The target is elongation factor Ts from Bacteria candidate phyla.

Target sequence: MAIKEDIQKLRLLTGAGVMDCKRALEEAGGDFEKAEALVRERGIVIAEKKEGRKTGAGLLKTYMHNNRVGVLLEIRAETDFAVHSEQFQELSHNVAMQIAAMDPKNVDELMEEPYIKDASLTVRDLVKQTMGKVGENITVERFCRYEL

Starting minibinder: SYVLDMLADQAMNLLEEAERQPHITKRFRDRVQKQVKIVEEMAREHGVDDDILNLLIRLTKETLAR

This is the structural model for those sequences.
């Protein structure tokens, strides 16, 4: 049976990453049911590990409102794949606009604000939705805001 | 490694996306080929050489060539 198909099936059933599934299949000696049990037993630790993953790629996003309010935002993802995605670019723009509009004191305050385009979501919720779409961790690192 | 885990997930996502296409348009092929090149570049840059990652990359390229 092809190793790729076993990894794919296990990933679908458990939600674990490709290499975690591969390592479980190796430890189980190719026994699929044993590998599934191993992955499920480890699942809580693996999920928590992904949220702590380093975000070494990113971009600096600018937003200028009427030449009187300016924002510079540092927002990061794990790889350039996510950074170049439409979803990440849209998130970056929307977060920069939020900062311009609401003048949050710091990243922690920003993340807990109701999103200006849909107050049923916090900015944190918006970031997490984008993380789900791009499949990578995203961090809002820092920003500055100037106003004349 | 952390980089290997991340790249393998990305390569599988690309492969699955390509496999879901009833046929491969030029626009789709061009986009995914760029993404595969980035995966390959990052693997080289970080010293990652893994049989599963290489397999997923190869299968993606084969699927795009249909």

All structures here are computer models, and every effect on binding is predicted from them rather than measured.

## Candidate 1: Early in helix 1

Where does a binder with L4->K and D5->N land relative to the starting design, our first template? Below it in predicted binding, so neither change is kept.

Binder L4 and D5 rest against target M19, as do their replacements. N5 removes a negative charge near target D20, which looks helpful, but the binder also shifts position. The contacts do not explain the decline.

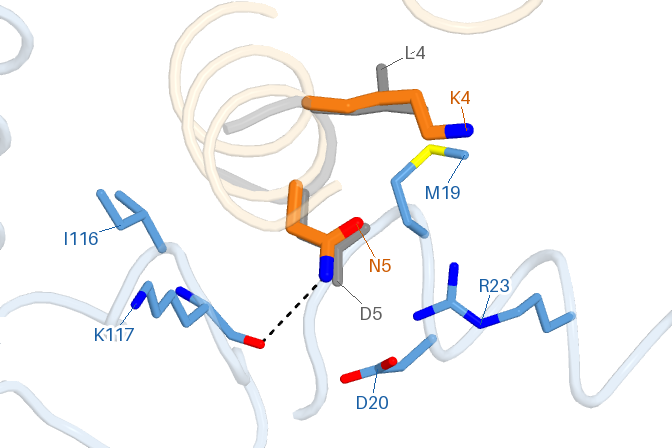
L4->K and D5->N near target M19, D20 and R23, with old side chains gray, new ones orange and target residues blue. Throughout, dashed lines are the polar contacts of just the one model drawn; some don't hold up in repeat predictions, and the text doesn't count them.

## Candidate 2: Three aspartates

Which direction does predicted affinity move with D5->S, D9->Q and D50->K? Sharply downward, and the template stays.

Binder D5 lies against target M19, while D9 forms a salt bridge with target R11 and a hydrogen bond to the V18 backbone. D50, in a binder loop, only grazes the target. The candidate cannot be placed reliably. Losing D9's interactions may matter, but no change is tested alone.

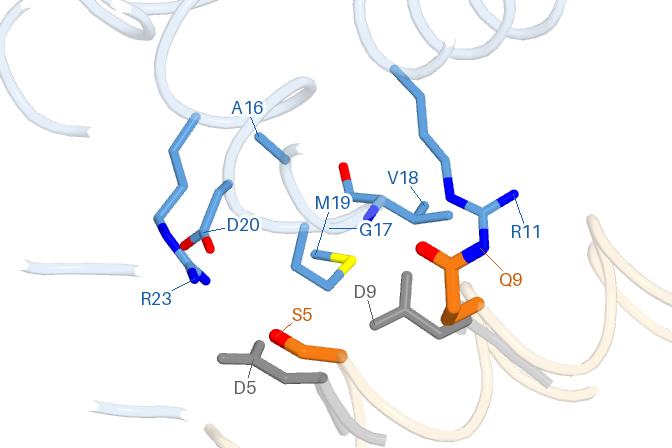
D5->S and D9->Q near target R11, V18, M19 and D20.

## Candidate 3: Helices 1 and 3

Are E16->T and L55->W likely to harm binding? Yes, they are predicted to, and both are dropped.

Binder E16 hydrogen-bonds to target Q8 and pairs with R11, whereas binder L55 just brushes target I3 and K4. No dependable complex emerges. Threonine lacks glutamate's charge and reach, and the bulky tryptophan may also fit poorly.

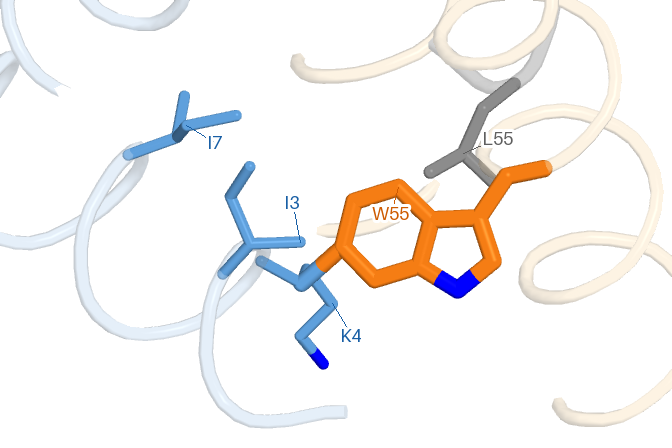
L55->W beside target I3, K4 and I7.

## Candidate 4: Positions 6 and 44

Does binding rise after M6->R and R44->E? No, it is predicted to stay about flat, so the template is unchanged.

In binder helix 1, M6 hardly reaches target T79, while R6 makes a salt bridge with target E136. Position 44, in helix 2, has no lasting target contact with either side chain. A new salt bridge does not guarantee a net gain.

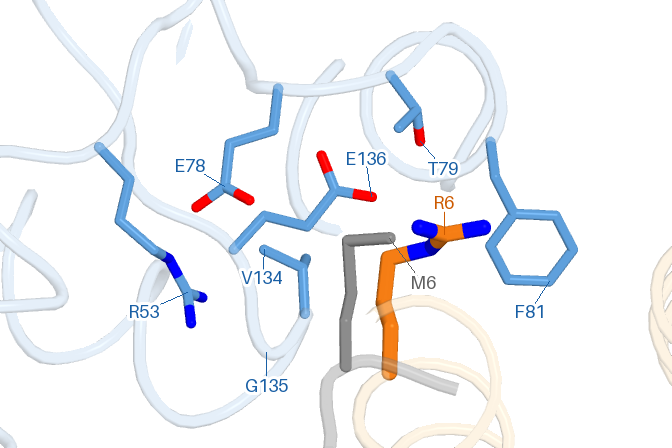
M6->R near target E78, T79 and E136.

## Candidate 5: Two nonpolar positions

If you tried V39->I and I52->E, what would you anticipate for binding? A decline is predicted, and the pair is set aside.

Binder V39 does not engage the target, but I52, in helix 3, sits against target I3, I7, M19 and K22. The candidate's placement is uncertain. A plausible cause is the cost of bringing a charged glutamate onto this largely nonpolar patch.

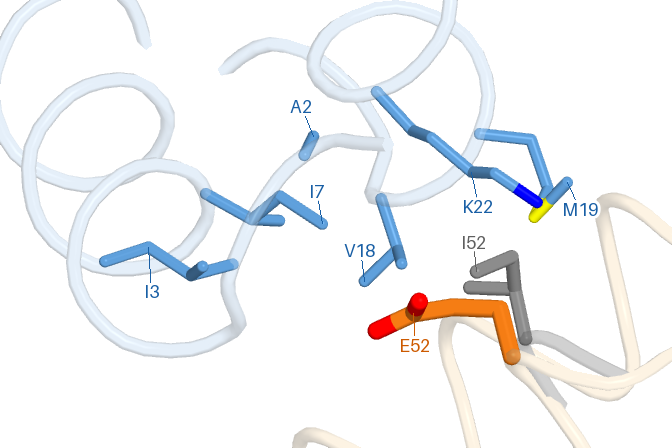
I52->E among target I3, I7, M19 and K22.

## Candidate 6: Helices 2 and 3

Do Q35->W, I38->V and L55->Q do anything to binding at all? Not really: the prediction is about neutral, and none is kept.

Unlike Q35, binder W35 reaches target F81, while V38 gives up I38's faint touch on that ring. Q55 settles against target K4, which L55 only skimmed. Elsewhere, salt bridges form with target E86 and K22 but vanish at R11 and K4, so gains and losses may cancel.

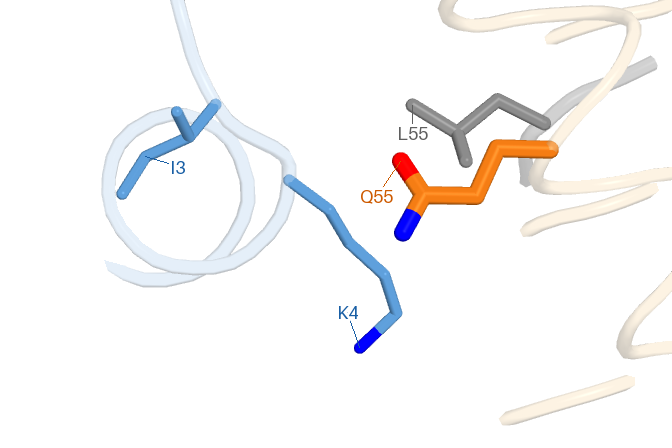
L55->Q beside target I3 and K4.

## Candidate 7: Positions 9 and 35

Where does the candidate with D9->N and Q35->R land relative to the template? Above it in predicted binding, and it becomes the new template.

Binder N9 keeps the hydrogen bond to the target's V18 backbone but gives up D9's salt bridge with R11 and contact with G17. Neither Q35 nor R35 holds a target contact in these models. A neutral amide may be easier to bury against backbone than a carboxylate, though the two changes cannot be separated.

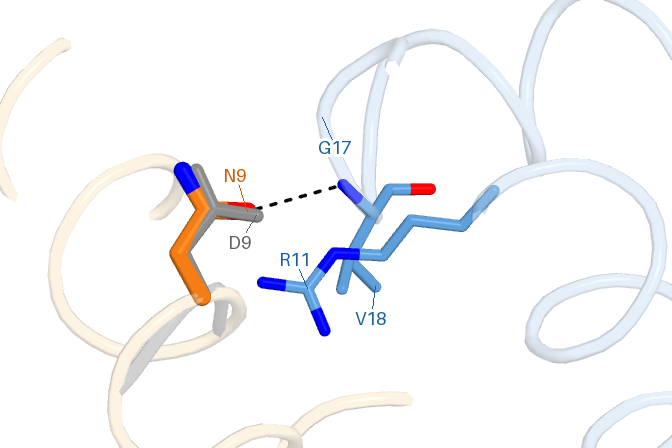
D9->N near target R11, G17 and V18.

## Candidate 8: Closely related side chains

Which way does predicted affinity move with Q10->E, E17->D and I52->L? Upward, and all three join the template.

Two previously idle positions in binder helix 1 now engage: E10 lies against target F81, and D17 hydrogen-bonds to target Q87. L52 retains I52's contacts with target I7 and K22 but leaves I3. Binder M6 and L7 also meet F81, and N13 meets Q87, so broader coverage of this area may explain the gain.

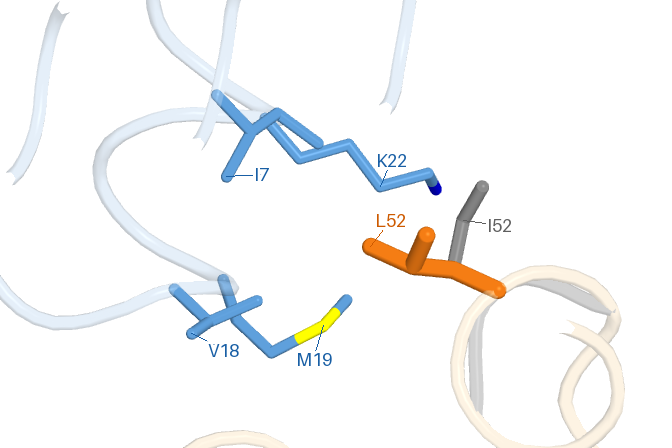
I52->L near target I7, M19 and K22.

## Candidate 9: Positions 16 and 38

Are E16->S and I38->R likely to be harmful? Yes, predicted binding is far worse, and both are discarded.

In the template, binder E16 forms salt bridges with target R11 and K133. S16 offers only a hydrogen bond to target Q8. R38 touches target F81 as I38 did, but brings a charge to a nonpolar contact. Binder D17 also loses its bond to target Q87. Any of these could contribute.

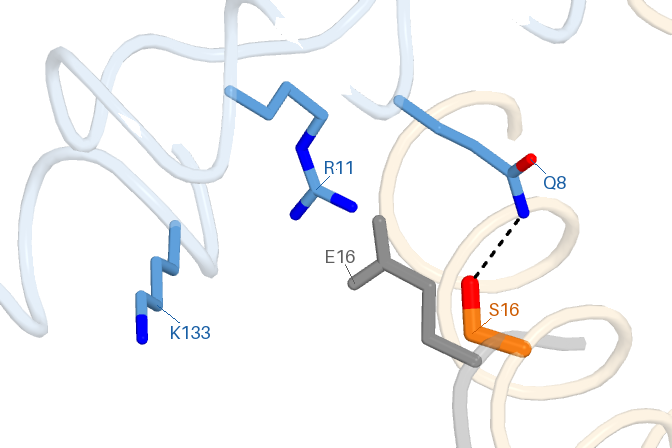
E16->S near target Q8, R11 and K133.

## Candidate 10: A ring and a lysine

Does binding rise after A8->Y and R35->K? No, it is predicted to fall steeply, so the template stands.

Binder A8 nestles against target V18 and M19. By now, binder R35 lies along target F81 and H84 and hydrogen-bonds to the F81 backbone. The model finds no convincing arrangement for the candidate. Tyrosine may be too large for alanine's space, and lysine lacks arginine's flat, hydrogen-bonding tip.

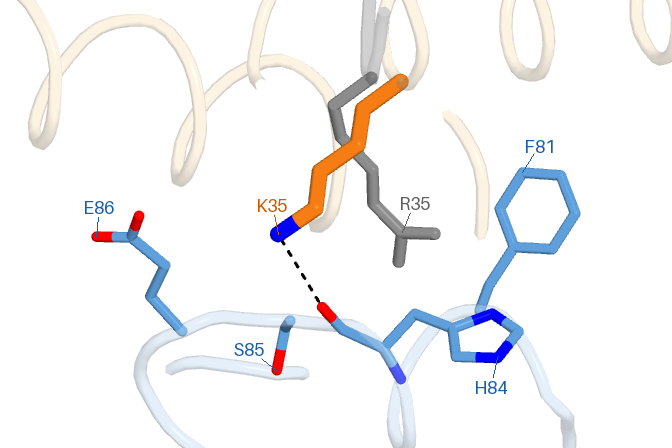
R35->K near target F81, H84 and E86.

## Candidate 11: Two glutamines

What would you anticipate from N13->Q and E16->Q? A large decline in predicted binding, and neither carries forward.

Binder N13 hydrogen-bonds to target R11, Q87 and the K133 backbone, one helical turn from E16's salt bridges. With no trustworthy structure for the candidate, the cause is an inference: Q13 may be too long for this network, and Q16 cannot supply the negative charge.

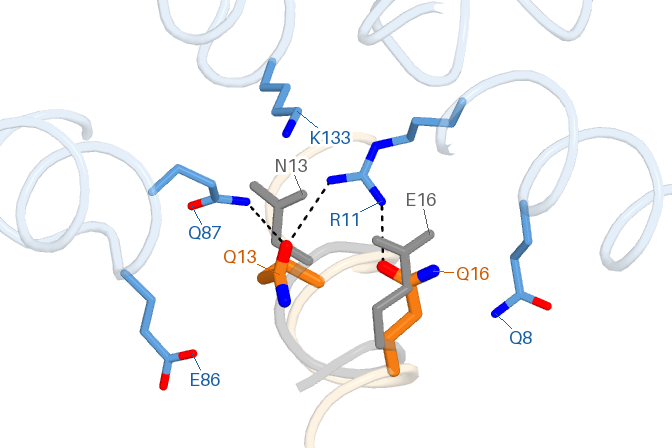
N13->Q and E16->Q near target R11, Q87 and K133.

## Candidate 12: Across the helices

Do L4->F, R35->L and L56->V affect binding at all? Yes, they are predicted to weaken it greatly, and the template is retained.

Binder L4 touches target M19, and binder L56 touches target K4. Their replacements alter size and shape, while leucine at 35 cannot make arginine's hydrogen bond to the target's F81 backbone. How this candidate would sit is unresolved, as is each change's share of the loss.

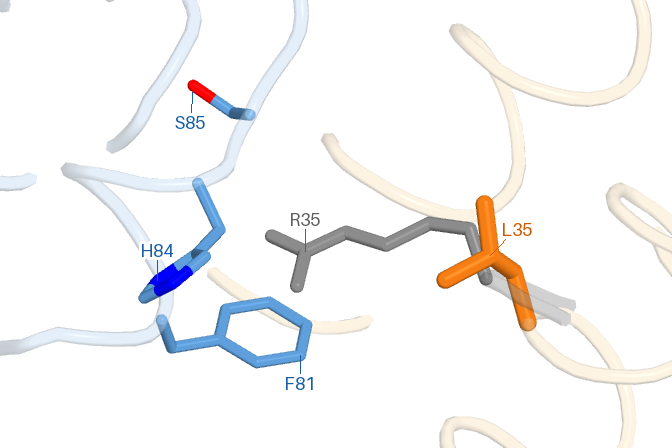
R35->L beside target F81, H84 and S85.

## Candidate 13: Revisiting 9 and 35

Where does the candidate with N9->D and R35->Q land? Far below the template in predicted binding, so N9 and R35 stay.

Both starting residues return. Binder D9 still bonds to the target's V18 backbone, but Q35 loses arginine's hold on target F81 and H84. The binder shifts, and its Y2, M12 and N13 lose interactions with target E78, I7 and Q87, respectively. This supports the N9 and R35 pair without isolating either.

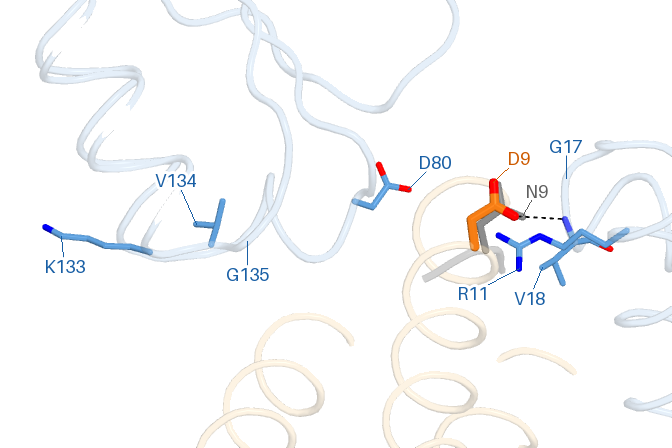
N9->D near target R11, G17 and V18.

## Candidate 14: One shorter, one longer

Which direction does predicted affinity take with A8->G and D17->E? Steeply downward, and the changes are dropped.

Without alanine's methyl group, binder G8 scarcely meets target V18 and M19, and glycine may also loosen the helix. E17 trades D17's hydrogen bond to target Q87 for a place beside the like-charged target E86. Binder N13 and E16 also lose bonds to target K133. Both changes plausibly cost something.

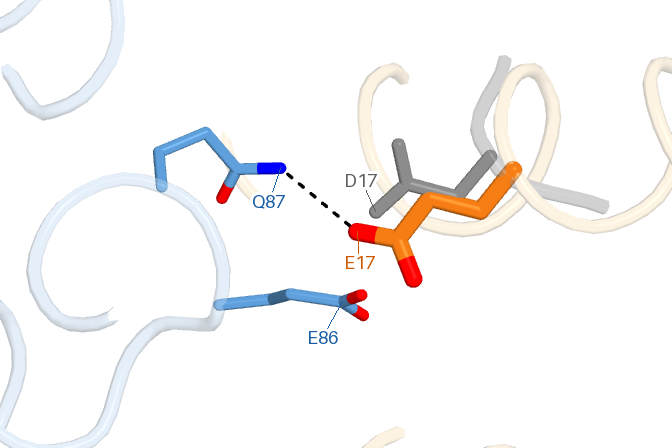
D17->E beside target E86 and Q87.

## Candidate 15: Along helix 2

Are R31->W and M42->I likely to hurt binding? Yes, severely, according to the prediction, so the template holds.

Binder R31 forms a salt bridge with target E86, whereas W31 finds no stable partner. M42 leans on target F81, while I42 meets H84 instead. The binder moves, and its M6 and L7 also leave F81, suggesting that coverage of this ring matters.

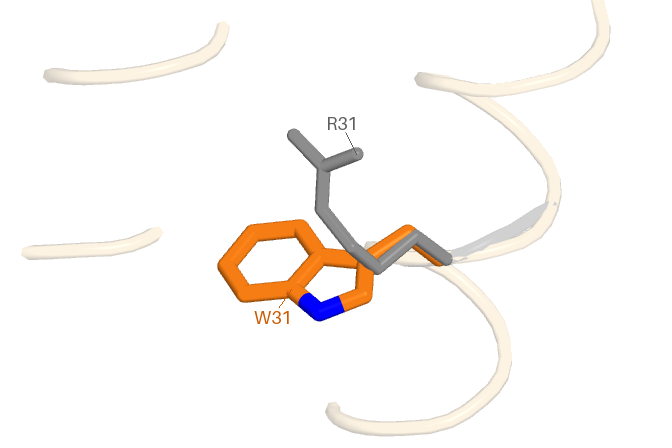
R31->W, with no target residue close enough to be drawn.

## Candidate 16: Positions 13 and 19

Does binding rise with N13->V and E19->D? No, computed binding falls a long way, and neither is adopted.

Valine's side chain cannot reproduce binder N13's hydrogen bonds to target R11, Q87 and K133. Binder E19 pairs with target K4 and hydrogen-bonds to Q8, and the shorter aspartate may not reach them. These remain inferences, because the modelled complex is unreliable.

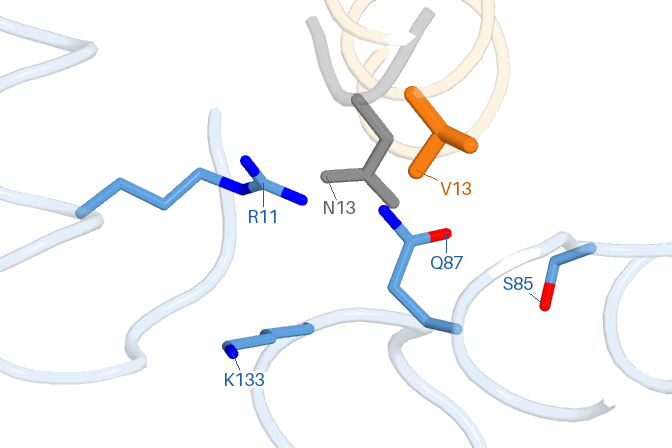
N13->V near target R11, Q87 and K133.

## Candidate 17: Around target K4

If you tried E19->Q, L56->Q and L59->D, what would you expect? A large decline is predicted, leaving the template as it is.

All three binder positions contact target K4: E19 through a salt bridge, and the helix 3 leucines through packing. The candidate has no well-defined position on the target. The changes probably deprive that lysine of both its charge partner and its nonpolar surroundings.

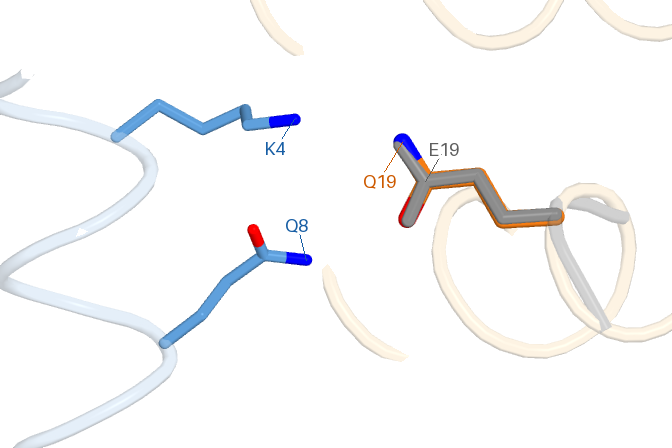
E19->Q beside target K4 and Q8.

## Candidate 18: Positions 6 and 60

Do M6->R and T60->V do anything to binding? Yes, they are predicted to strengthen it, and both are kept.

Binder R6 preserves M6's contact with target F81 and adds salt bridges to E78 and E136, despite the nearby positive R53. Binder Y2 and N13 lose hydrogen bonds to target E78 and Q87. Position 60, in helix 3, has no persistent target contact before or after.

M6->R was also part of the neutral candidate 4, where it engaged only E136. The present template may position it better, but the accompanying change differs too.

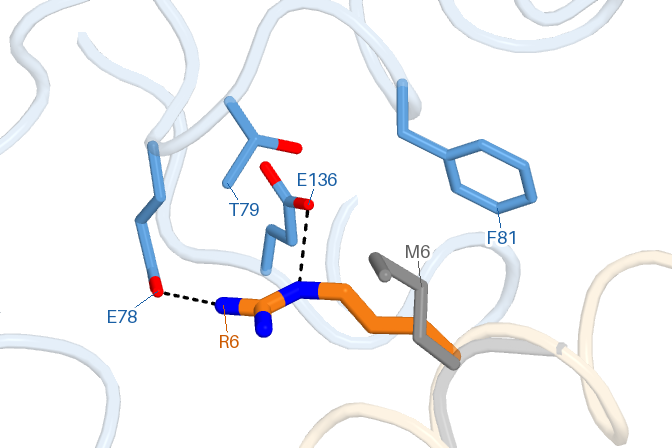
M6->R near target E78, F81 and E136.

## The resulting design

Candidate 18 is the best overall, with predicted binding far better than the starting design's. It carries M6->R, D9->N, Q10->E, E17->D, Q35->R, I52->L and T60->V.

Final sequence: SYVLDRLANEAMNLLEDAERQPHITKRFRDRVQKRVKIVEEMAREHGVDDDLLNLLIRLVKETLAR

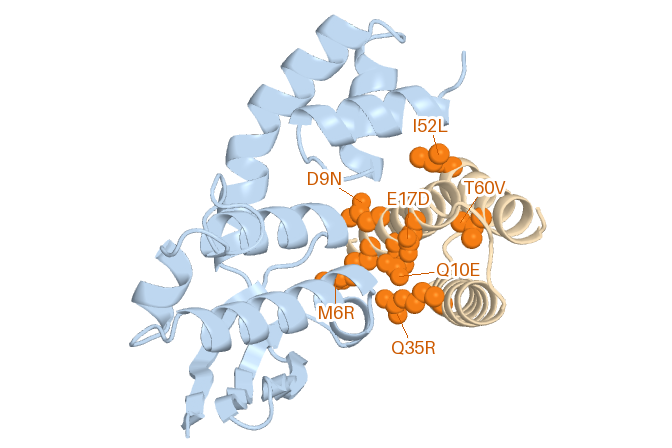
The whole final complex, with the target pale blue, the binder pale orange and side chains that differ from the start as orange spheres.

## What this target wants

Because the changes come in groups, preferences at single positions are inferences. Along binder helix 1, the predictions favor a small alanine at 8 against target V18 and M19, flanked by nonpolar L4 and M12. They favor asparagines at 9 and 13 for hydrogen bonds to the target backbone, glutamates at 16 and 19 to reach target K133 and K4, and arginine at 6 where it can meet both target E78 and E136.

The favored design surrounds target F81 with binder R6, L7, E10, R35, I38, V39 and M42. Arginine at 35 adds a backbone hydrogen bond, and arginine at 31 pairs with target E86. In helix 3, leucines at 52 and 59 cover target I7, K22 and K4.

The predictions argue against glycine or a large ring at 8, replacing N13 or R35, neutralizing or shortening E16 and E19, and putting acidic side chains at 52 or 59. At 17, they lean toward aspartate over a glutamate that approaches target E86.